The target is menaquinone-dependent protoporphyrinogen oxidase from Marinilabiliaceae.

Target sequence: MKTAIIYESKHGTTANVAQAISDGINDSVTELINLAKNEKTDLTQYDLIVLGASIHAGKIGKNMKKFINKNIITLLEKPIALFICFMNDIEKELQFANAFPELLRNHAFASCYAGGEFKLEKMNFIEKIIIKRITGIRYSVSNINYDQIDQLISRISANILTNYHS

Starting minibinder sequence: NKELERQLKYYARAQKDLEKYQGELAGQRQYIEENGATEESEKKEDGLENIVSMLQNLLAVLRRNIEKLIKEMQ

Every structure and outcome here comes from computer prediction, and nothing is measured in a lab.

## Round 1: S53L+V61F

Problem: Is S53L+V61F a predicted binding upgrade over the starting design?

Solution: No, it is a downgrade. Both positions lie on the binder's second helix. L53 still touches target H56 but cannot make serine's hydrogen bond to it. F61 keeps valine's contacts with target Y139 and V141 while trading F118 for M87, and binder A60 and R63 lose packing nearby. Either the missing bond or the bulky ring could be responsible. The starting sequence remains the working design.

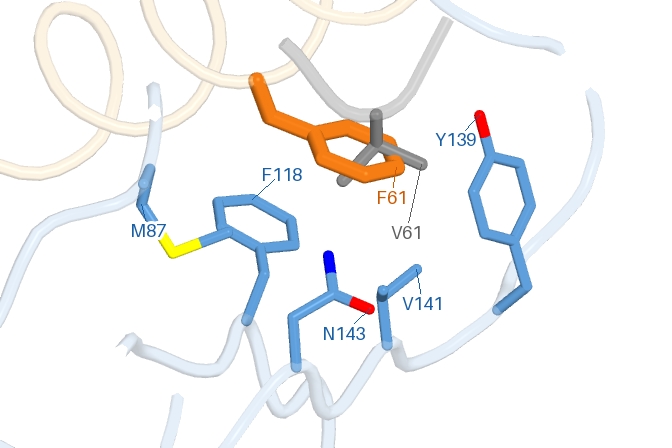
V61F near target M87, F118, Y139 and V141, with the old side chain gray, the new one orange and target residues blue. These views use one predicted model apiece and draw its polar contacts as dashes; the description keeps to bonds found in a majority of the models.

## Round 2: I51K+N57V

Problem: Does I51K+N57V favour or disfavour predicted binding?

Solution: It strongly disfavours it, and the binder adopts a different pose. On the second helix, I51 lies against target I130, whereas the charged K51 meets M123. N57 touches target M87 and F118, but V57 keeps only M87. Lost hydrophobic packing is a plausible cause, though neither mutation can be blamed alone. Both are discarded.

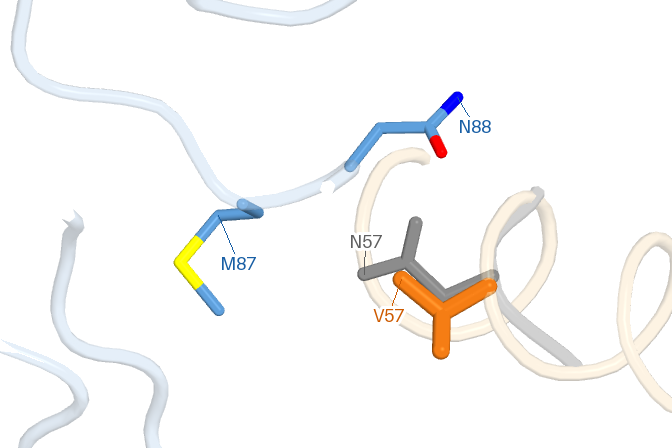
N57V near target M87 and N88, with the old binder laid onto the new pose.

## Round 3: Y10M+R13I

Problem: How would Y10M+R13I change the binder's modelled engagement with the target?

Solution: It leaves engagement about the same. On the first helix, Y10 and R13 hydrogen-bond to the backbone of target T135 and I134, respectively. Both bonds disappear, but M10 rests against both residues and I13 against I134. Nonpolar contact may make up for the bonds here. The working design stays as it is.

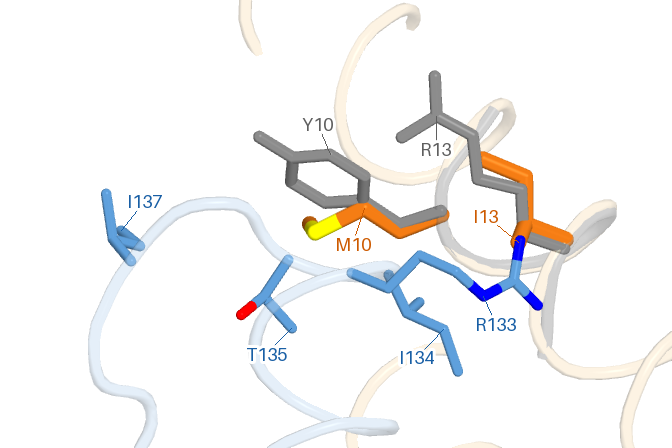
Y10M+R13I beside target R133, I134, T135 and I137.

## Round 4: R13K

Problem: Is R13K expected to bind better than the working design?

Solution: No, it is a sideways move. Lysine keeps arginine's contact with target I134 and shifts the backbone hydrogen bond from I134 to R133. Both side chains are long and positively charged, which probably makes them interchangeable here. R13 stays.

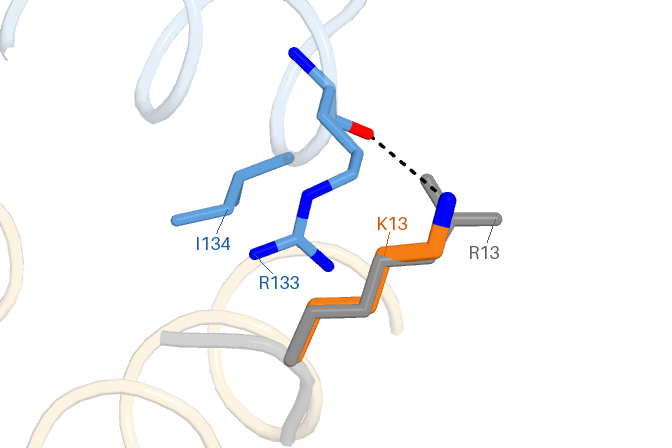
R13K next to target R133 and I134.

## Round 5: Q56F

Problem: Does Q56F help or hinder binding in the model?

Solution: Neither, it seems. Binder Q56, on the second helix, only grazes target A57 and G58, and phenylalanine finds no lasting partner. A hydrophobic ring has little to offer unless it can be buried, so the result fits a position at the interface's edge. Q56 stays.

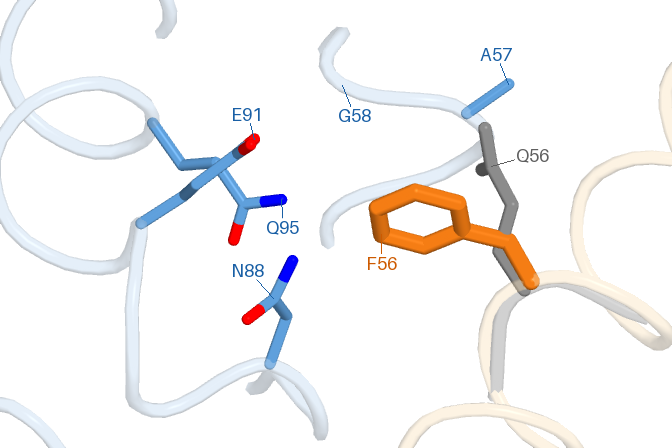
Q56F with target A57, G58, N88, E91 and Q95.

## Round 6: N50D

Problem: What does N50D do to predicted engagement?

Solution: It strengthens engagement. N50, on the binder's second helix, merely brushes target E127, while D50 hydrogen-bonds to the target's loop residue H56. Aspartate is about the size of asparagine, but its charged carboxylate is a stronger hydrogen-bond acceptor. That probably outweighs the contact lost between binder A60 and target N88. N50D joins the working design.

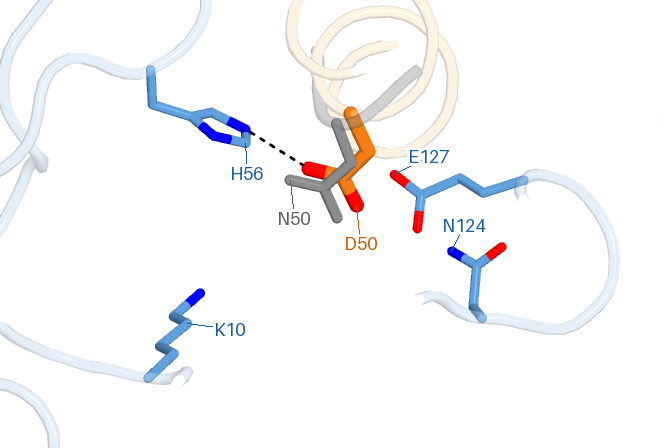
N50D among target K10, H56, N124 and E127.

## Round 7: S53T+N57I

Problem: Is S53T+N57I a predicted upgrade over the working design?

Solution: No, it is a large downgrade. T53 keeps serine's hydrogen bond to the backbone of target A57, but the bonds to target H56 from both binder positions 53 and 50 vanish. I57 touches target M87 and F118, as asparagine does. Both new side chains branch close to the backbone and may fit this helix face poorly, unsettling the bonds to H56. Neither is kept.

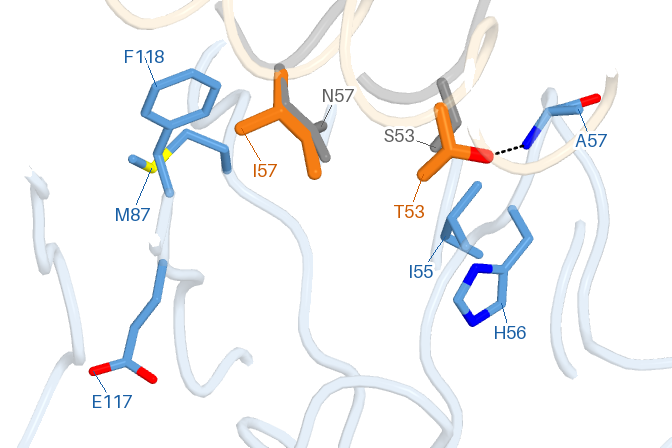
S53T+N57I facing target H56, A57, M87 and F118.

## Round 8: D17Q+D50L

Problem: Does D17Q+D50L favour or disfavour computed binding?

Solution: It disfavours it heavily, and no reliable pose emerges. In the working design, D17 on the first helix forms a salt bridge with target R133 and touches I134, while D50 bonds to target H56. Glutamine lacks the charge for the bridge, and leucine's side chain cannot hydrogen-bond. Either loss could matter, and both aspartates stay.

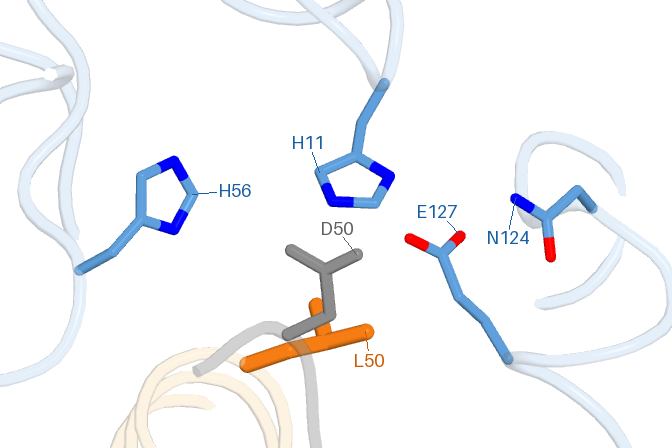
D50L with target H11, H56, N124 and E127.

## Round 9: S53N

Problem: How would S53N alter engagement in the model?

Solution: It leaves engagement essentially unchanged. Like serine, asparagine is small and polar, and it preserves the hydrogen bonds to target H56 and the A57 backbone. Elsewhere, binder R63 gains a hydrogen bond to target N88, while binder D46 loses its salt bridge with target K62. The mutation is not carried forward from this round.

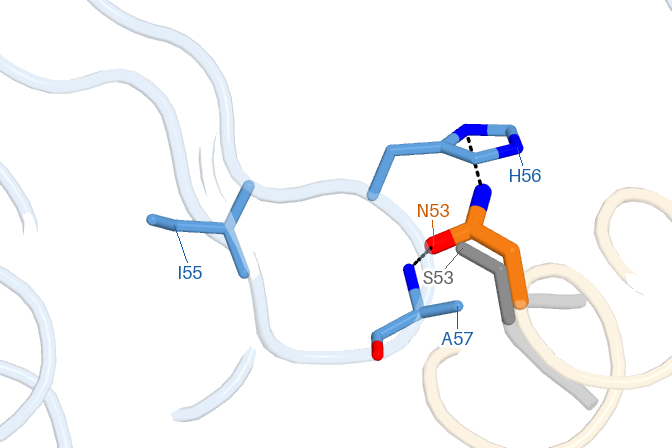
S53N beside target I55, H56 and A57.

## Round 10: Y10D

Problem: Does Y10D count as an upgrade for predicted binding?

Solution: No, it is a downgrade. D10 still touches and hydrogen-bonds to target T135, but binder D17 loses its salt bridge with target R133. Since methionine is tolerated here alongside R13I, this target loop may prefer a sizeable, largely nonpolar neighbour to a short, charged one. Y10 stays.

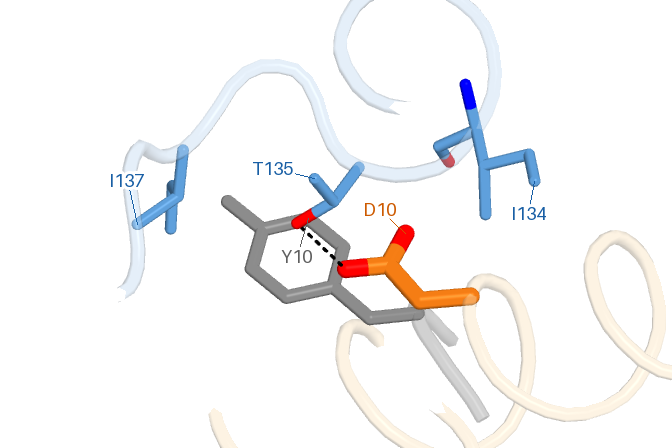
Y10D near target I134, T135 and I137.

## Round 11: Y10H+N57I

Problem: Is Y10H+N57I expected to favour binding or disfavour it?

Solution: It strongly disfavours it, and the complex cannot be placed with confidence. Histidine replaces the larger ring against target T135, and isoleucine replaces the asparagine against M87 and F118. Rounds 2 and 7 also put a branched hydrophobic residue at binder position 57 and fare very poorly, which casts suspicion on N57I without isolating it. Both mutations are dropped.

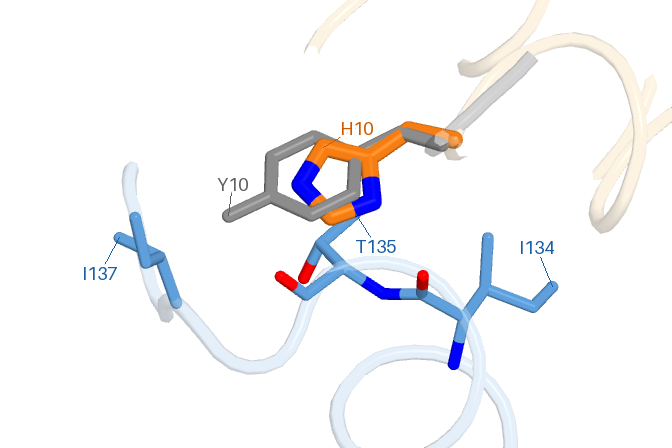
Y10H with target I134, T135 and I137.

## Round 12: L58F

Problem: How would L58F affect predicted engagement?

Solution: It weakens engagement. L58, on the binder's second helix, sits against a hydrophobic patch formed by target F118, I131 and I134. Phenylalanine keeps those contacts and also reaches T135 and Y139, while binder D17 slips off target I134. The added contacts do not explain the decline, though the rigid ring may crowd a space that leucine already fills. L58 stays.

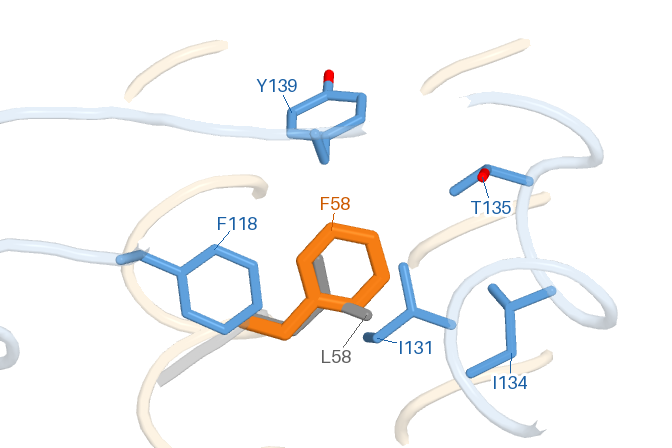
L58F amid target F118, I131, I134, T135 and Y139.

## Round 13: Y21Q

Problem: Is Y21Q a step up from the working design in modelled binding?

Solution: No, it is a step down. Y21, on the first helix, lies against I130 on a target helix, and glutamine makes no consistent contact. Uncovering that hydrophobic side chain probably costs more than is recovered elsewhere, including a new salt bridge between binder E45 and target K62. Y21 stays.

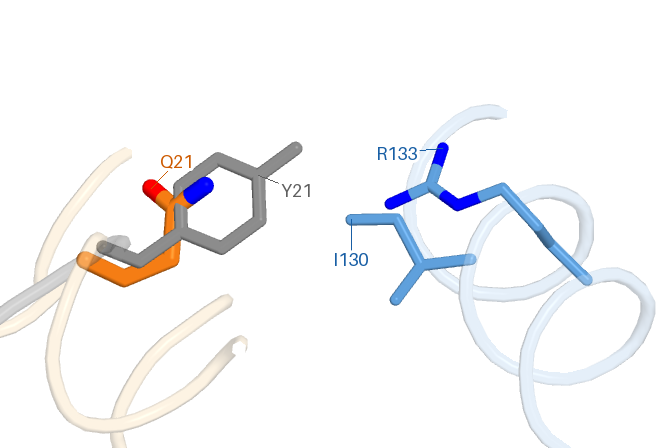
Y21Q beside target I130 and R133.

## Round 14: A14Y

Problem: Does A14Y work for or against predicted binding?

Solution: It works strongly against it, leaving no trustworthy pose. A14, on the binder's first helix, holds its methyl group against target I134. Where so small a side chain already reaches the target, a tyrosine ring probably has no room. A14 stays.

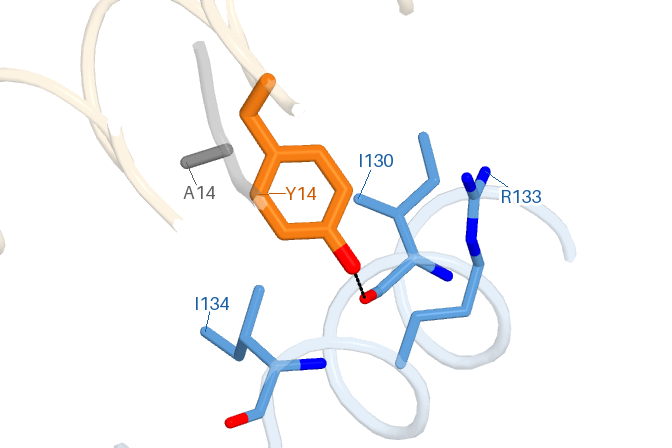
A14Y with target I130, R133 and I134.

## Round 15: Q7N

Problem: How would Q7N change computed engagement?

Solution: It strengthens engagement. Neither side chain at this first-helix position steadily touches the target, so direct contacts do not explain the gain. One turn away, binder Y10 moves its hydrogen bond from the backbone of target T135 to that of G136 and gains contact with I137. Binder E45 also pairs with target K62. The benefit may come from a small shift in how the binder sits. Q7N joins N50D in the working design.

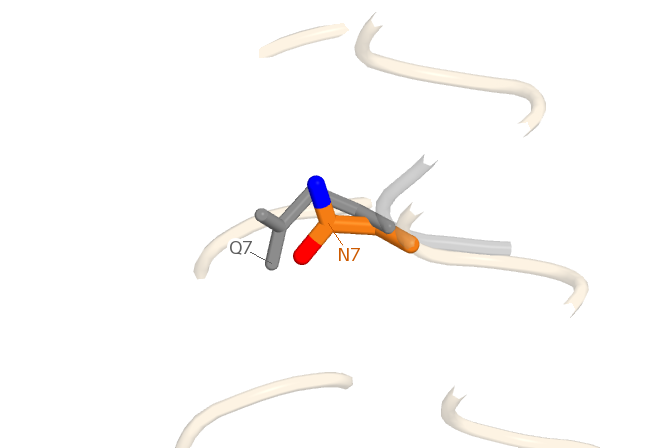
Q7N, with no target residue close enough to be drawn.

## Round 16: E49Y

Problem: Is E49Y predicted to improve on the working design's binding?

Solution: No, it is a steep downgrade. E49, on the second helix, only skims target H56 and A57, whereas tyrosine presses against both and hydrogen-bonds to the H56 backbone. Meanwhile, binder Y10 loses its hold on target G136 and I137 and bonds to T135 again. The ring may nudge the binder out of position, although the contacts hardly account for so large a drop. E49 stays.

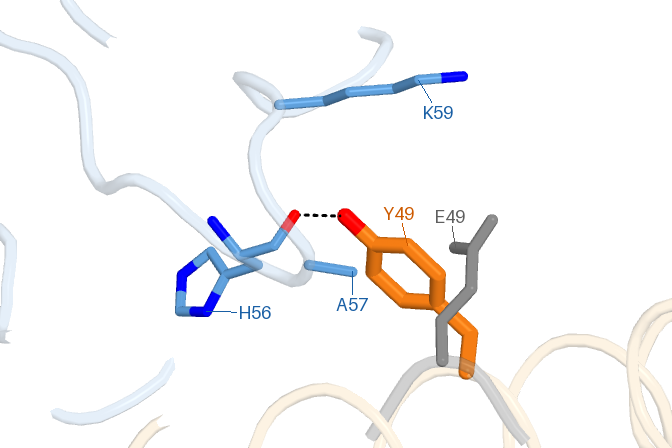
E49Y near target H56, A57 and K59.

## Round 17: Q56E

Problem: Does Q56E favour or disfavour binding in the prediction?

Solution: Apparently neither. Glutamate, like glutamine, makes only glancing contact with target A57 and G58, so its charge has no partner. Binder S53 loses its contacts with target A57, and binder L58 gains one with target I134. Together with round 5, this suggests that binder position 56 contributes little. Q56 stays.

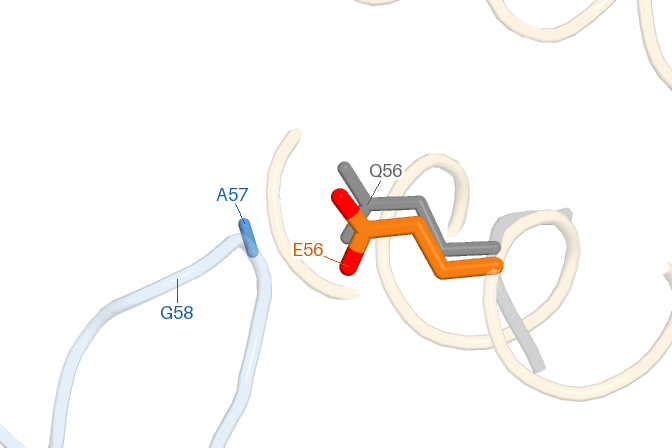
Q56E next to target A57 and G58.

## Round 18: D17E+S53N

Problem: What would D17E+S53N do to modelled engagement?

Solution: It strengthens engagement. In the working design, binder D17 now only brushes target I130 and I134. Glutamate, one carbon longer, restores the salt bridge with target R133 and rests against I134. N53 preserves serine's hydrogen bonds to target H56 and the A57 backbone. S53N alone is neutral in round 9, which points to the extra reach of E17, but that comparison predates Q7N and D17E is never tried alone. Both enter the working design.

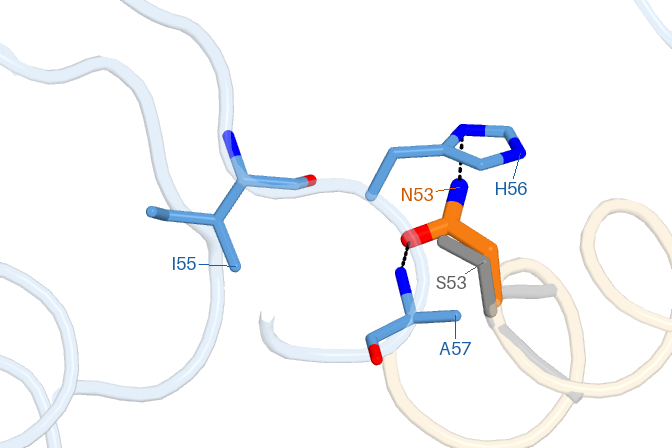
S53N with target I55, H56 and A57.

## Round 19: R64M

Problem: Is R64M an expected binding upgrade over the working design?

Solution: No, it is a sideways move. R64, late in the second helix, forms a salt bridge with target D89 and a hydrogen bond to N143. Methionine makes neither and only grazes target M87 and N143. These polar links may be worth little because water competes for them. R64 stays.

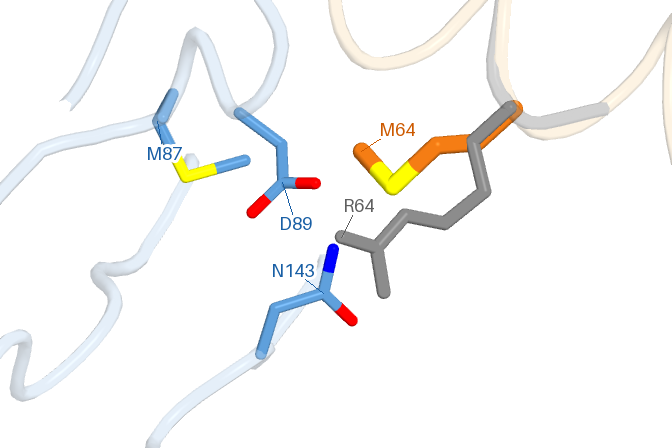
R64M near target M87, D89 and N143.

## What this target wants

The best design carries Q7N+D17E+N50D+S53N. Its interface is confidently modelled, and it is predicted to bind far better than the starting design.

Final sequence: NKELERNLKYYARAQKELEKYQGELAGQRQYIEENGATEESEKKEDGLEDIVNMLQNLLAVLRRNIEKLIKEMQ

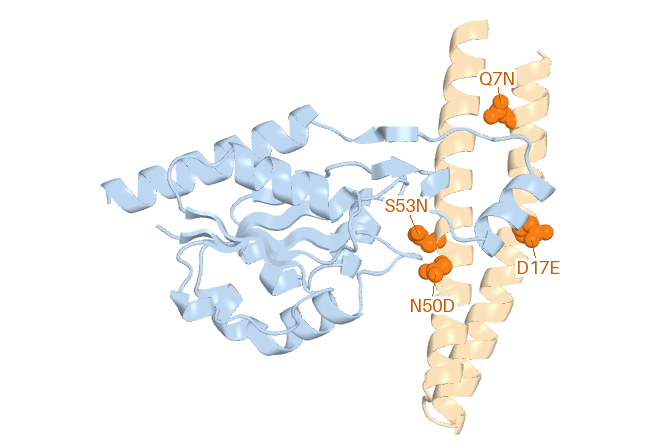
The final complex, with the target pale blue, the binder pale orange and side chains that differ from the start as orange spheres.

The predictions favour covering the target's hydrophobic surface with side chains that fit closely. Binder Y21 and I51 cover target I130, L58 and V61 meet F118, and M54, which is never varied, touches M123, E127 and I130. Binder position 10 seems to need a large, mostly nonpolar residue against the target's T135 to I137 loop, helped indirectly by N7. Position 14 seems to need a small one.

Around that surface, the models favour well-placed polar groups: aspartate at binder position 50 and serine or asparagine at 53 for target H56, and glutamate at 17 to reach target R133. Asparagine is the safest choice at binder position 57, while positions 13, 56 and 64 tolerate the substitutions tried.

The predictions argue against aromatic rings at binder positions 14, 49 and 58, aspartate at 10 and glutamine at 21. Branched hydrophobic residues at 57, lysine at 51, phenylalanine at 61 and the loss of hydrogen bonds to target H56 are also suspect, though that evidence comes from paired mutations. Extra contacts do not guarantee better predicted binding, and the gains here come from modest changes in side-chain length or charge.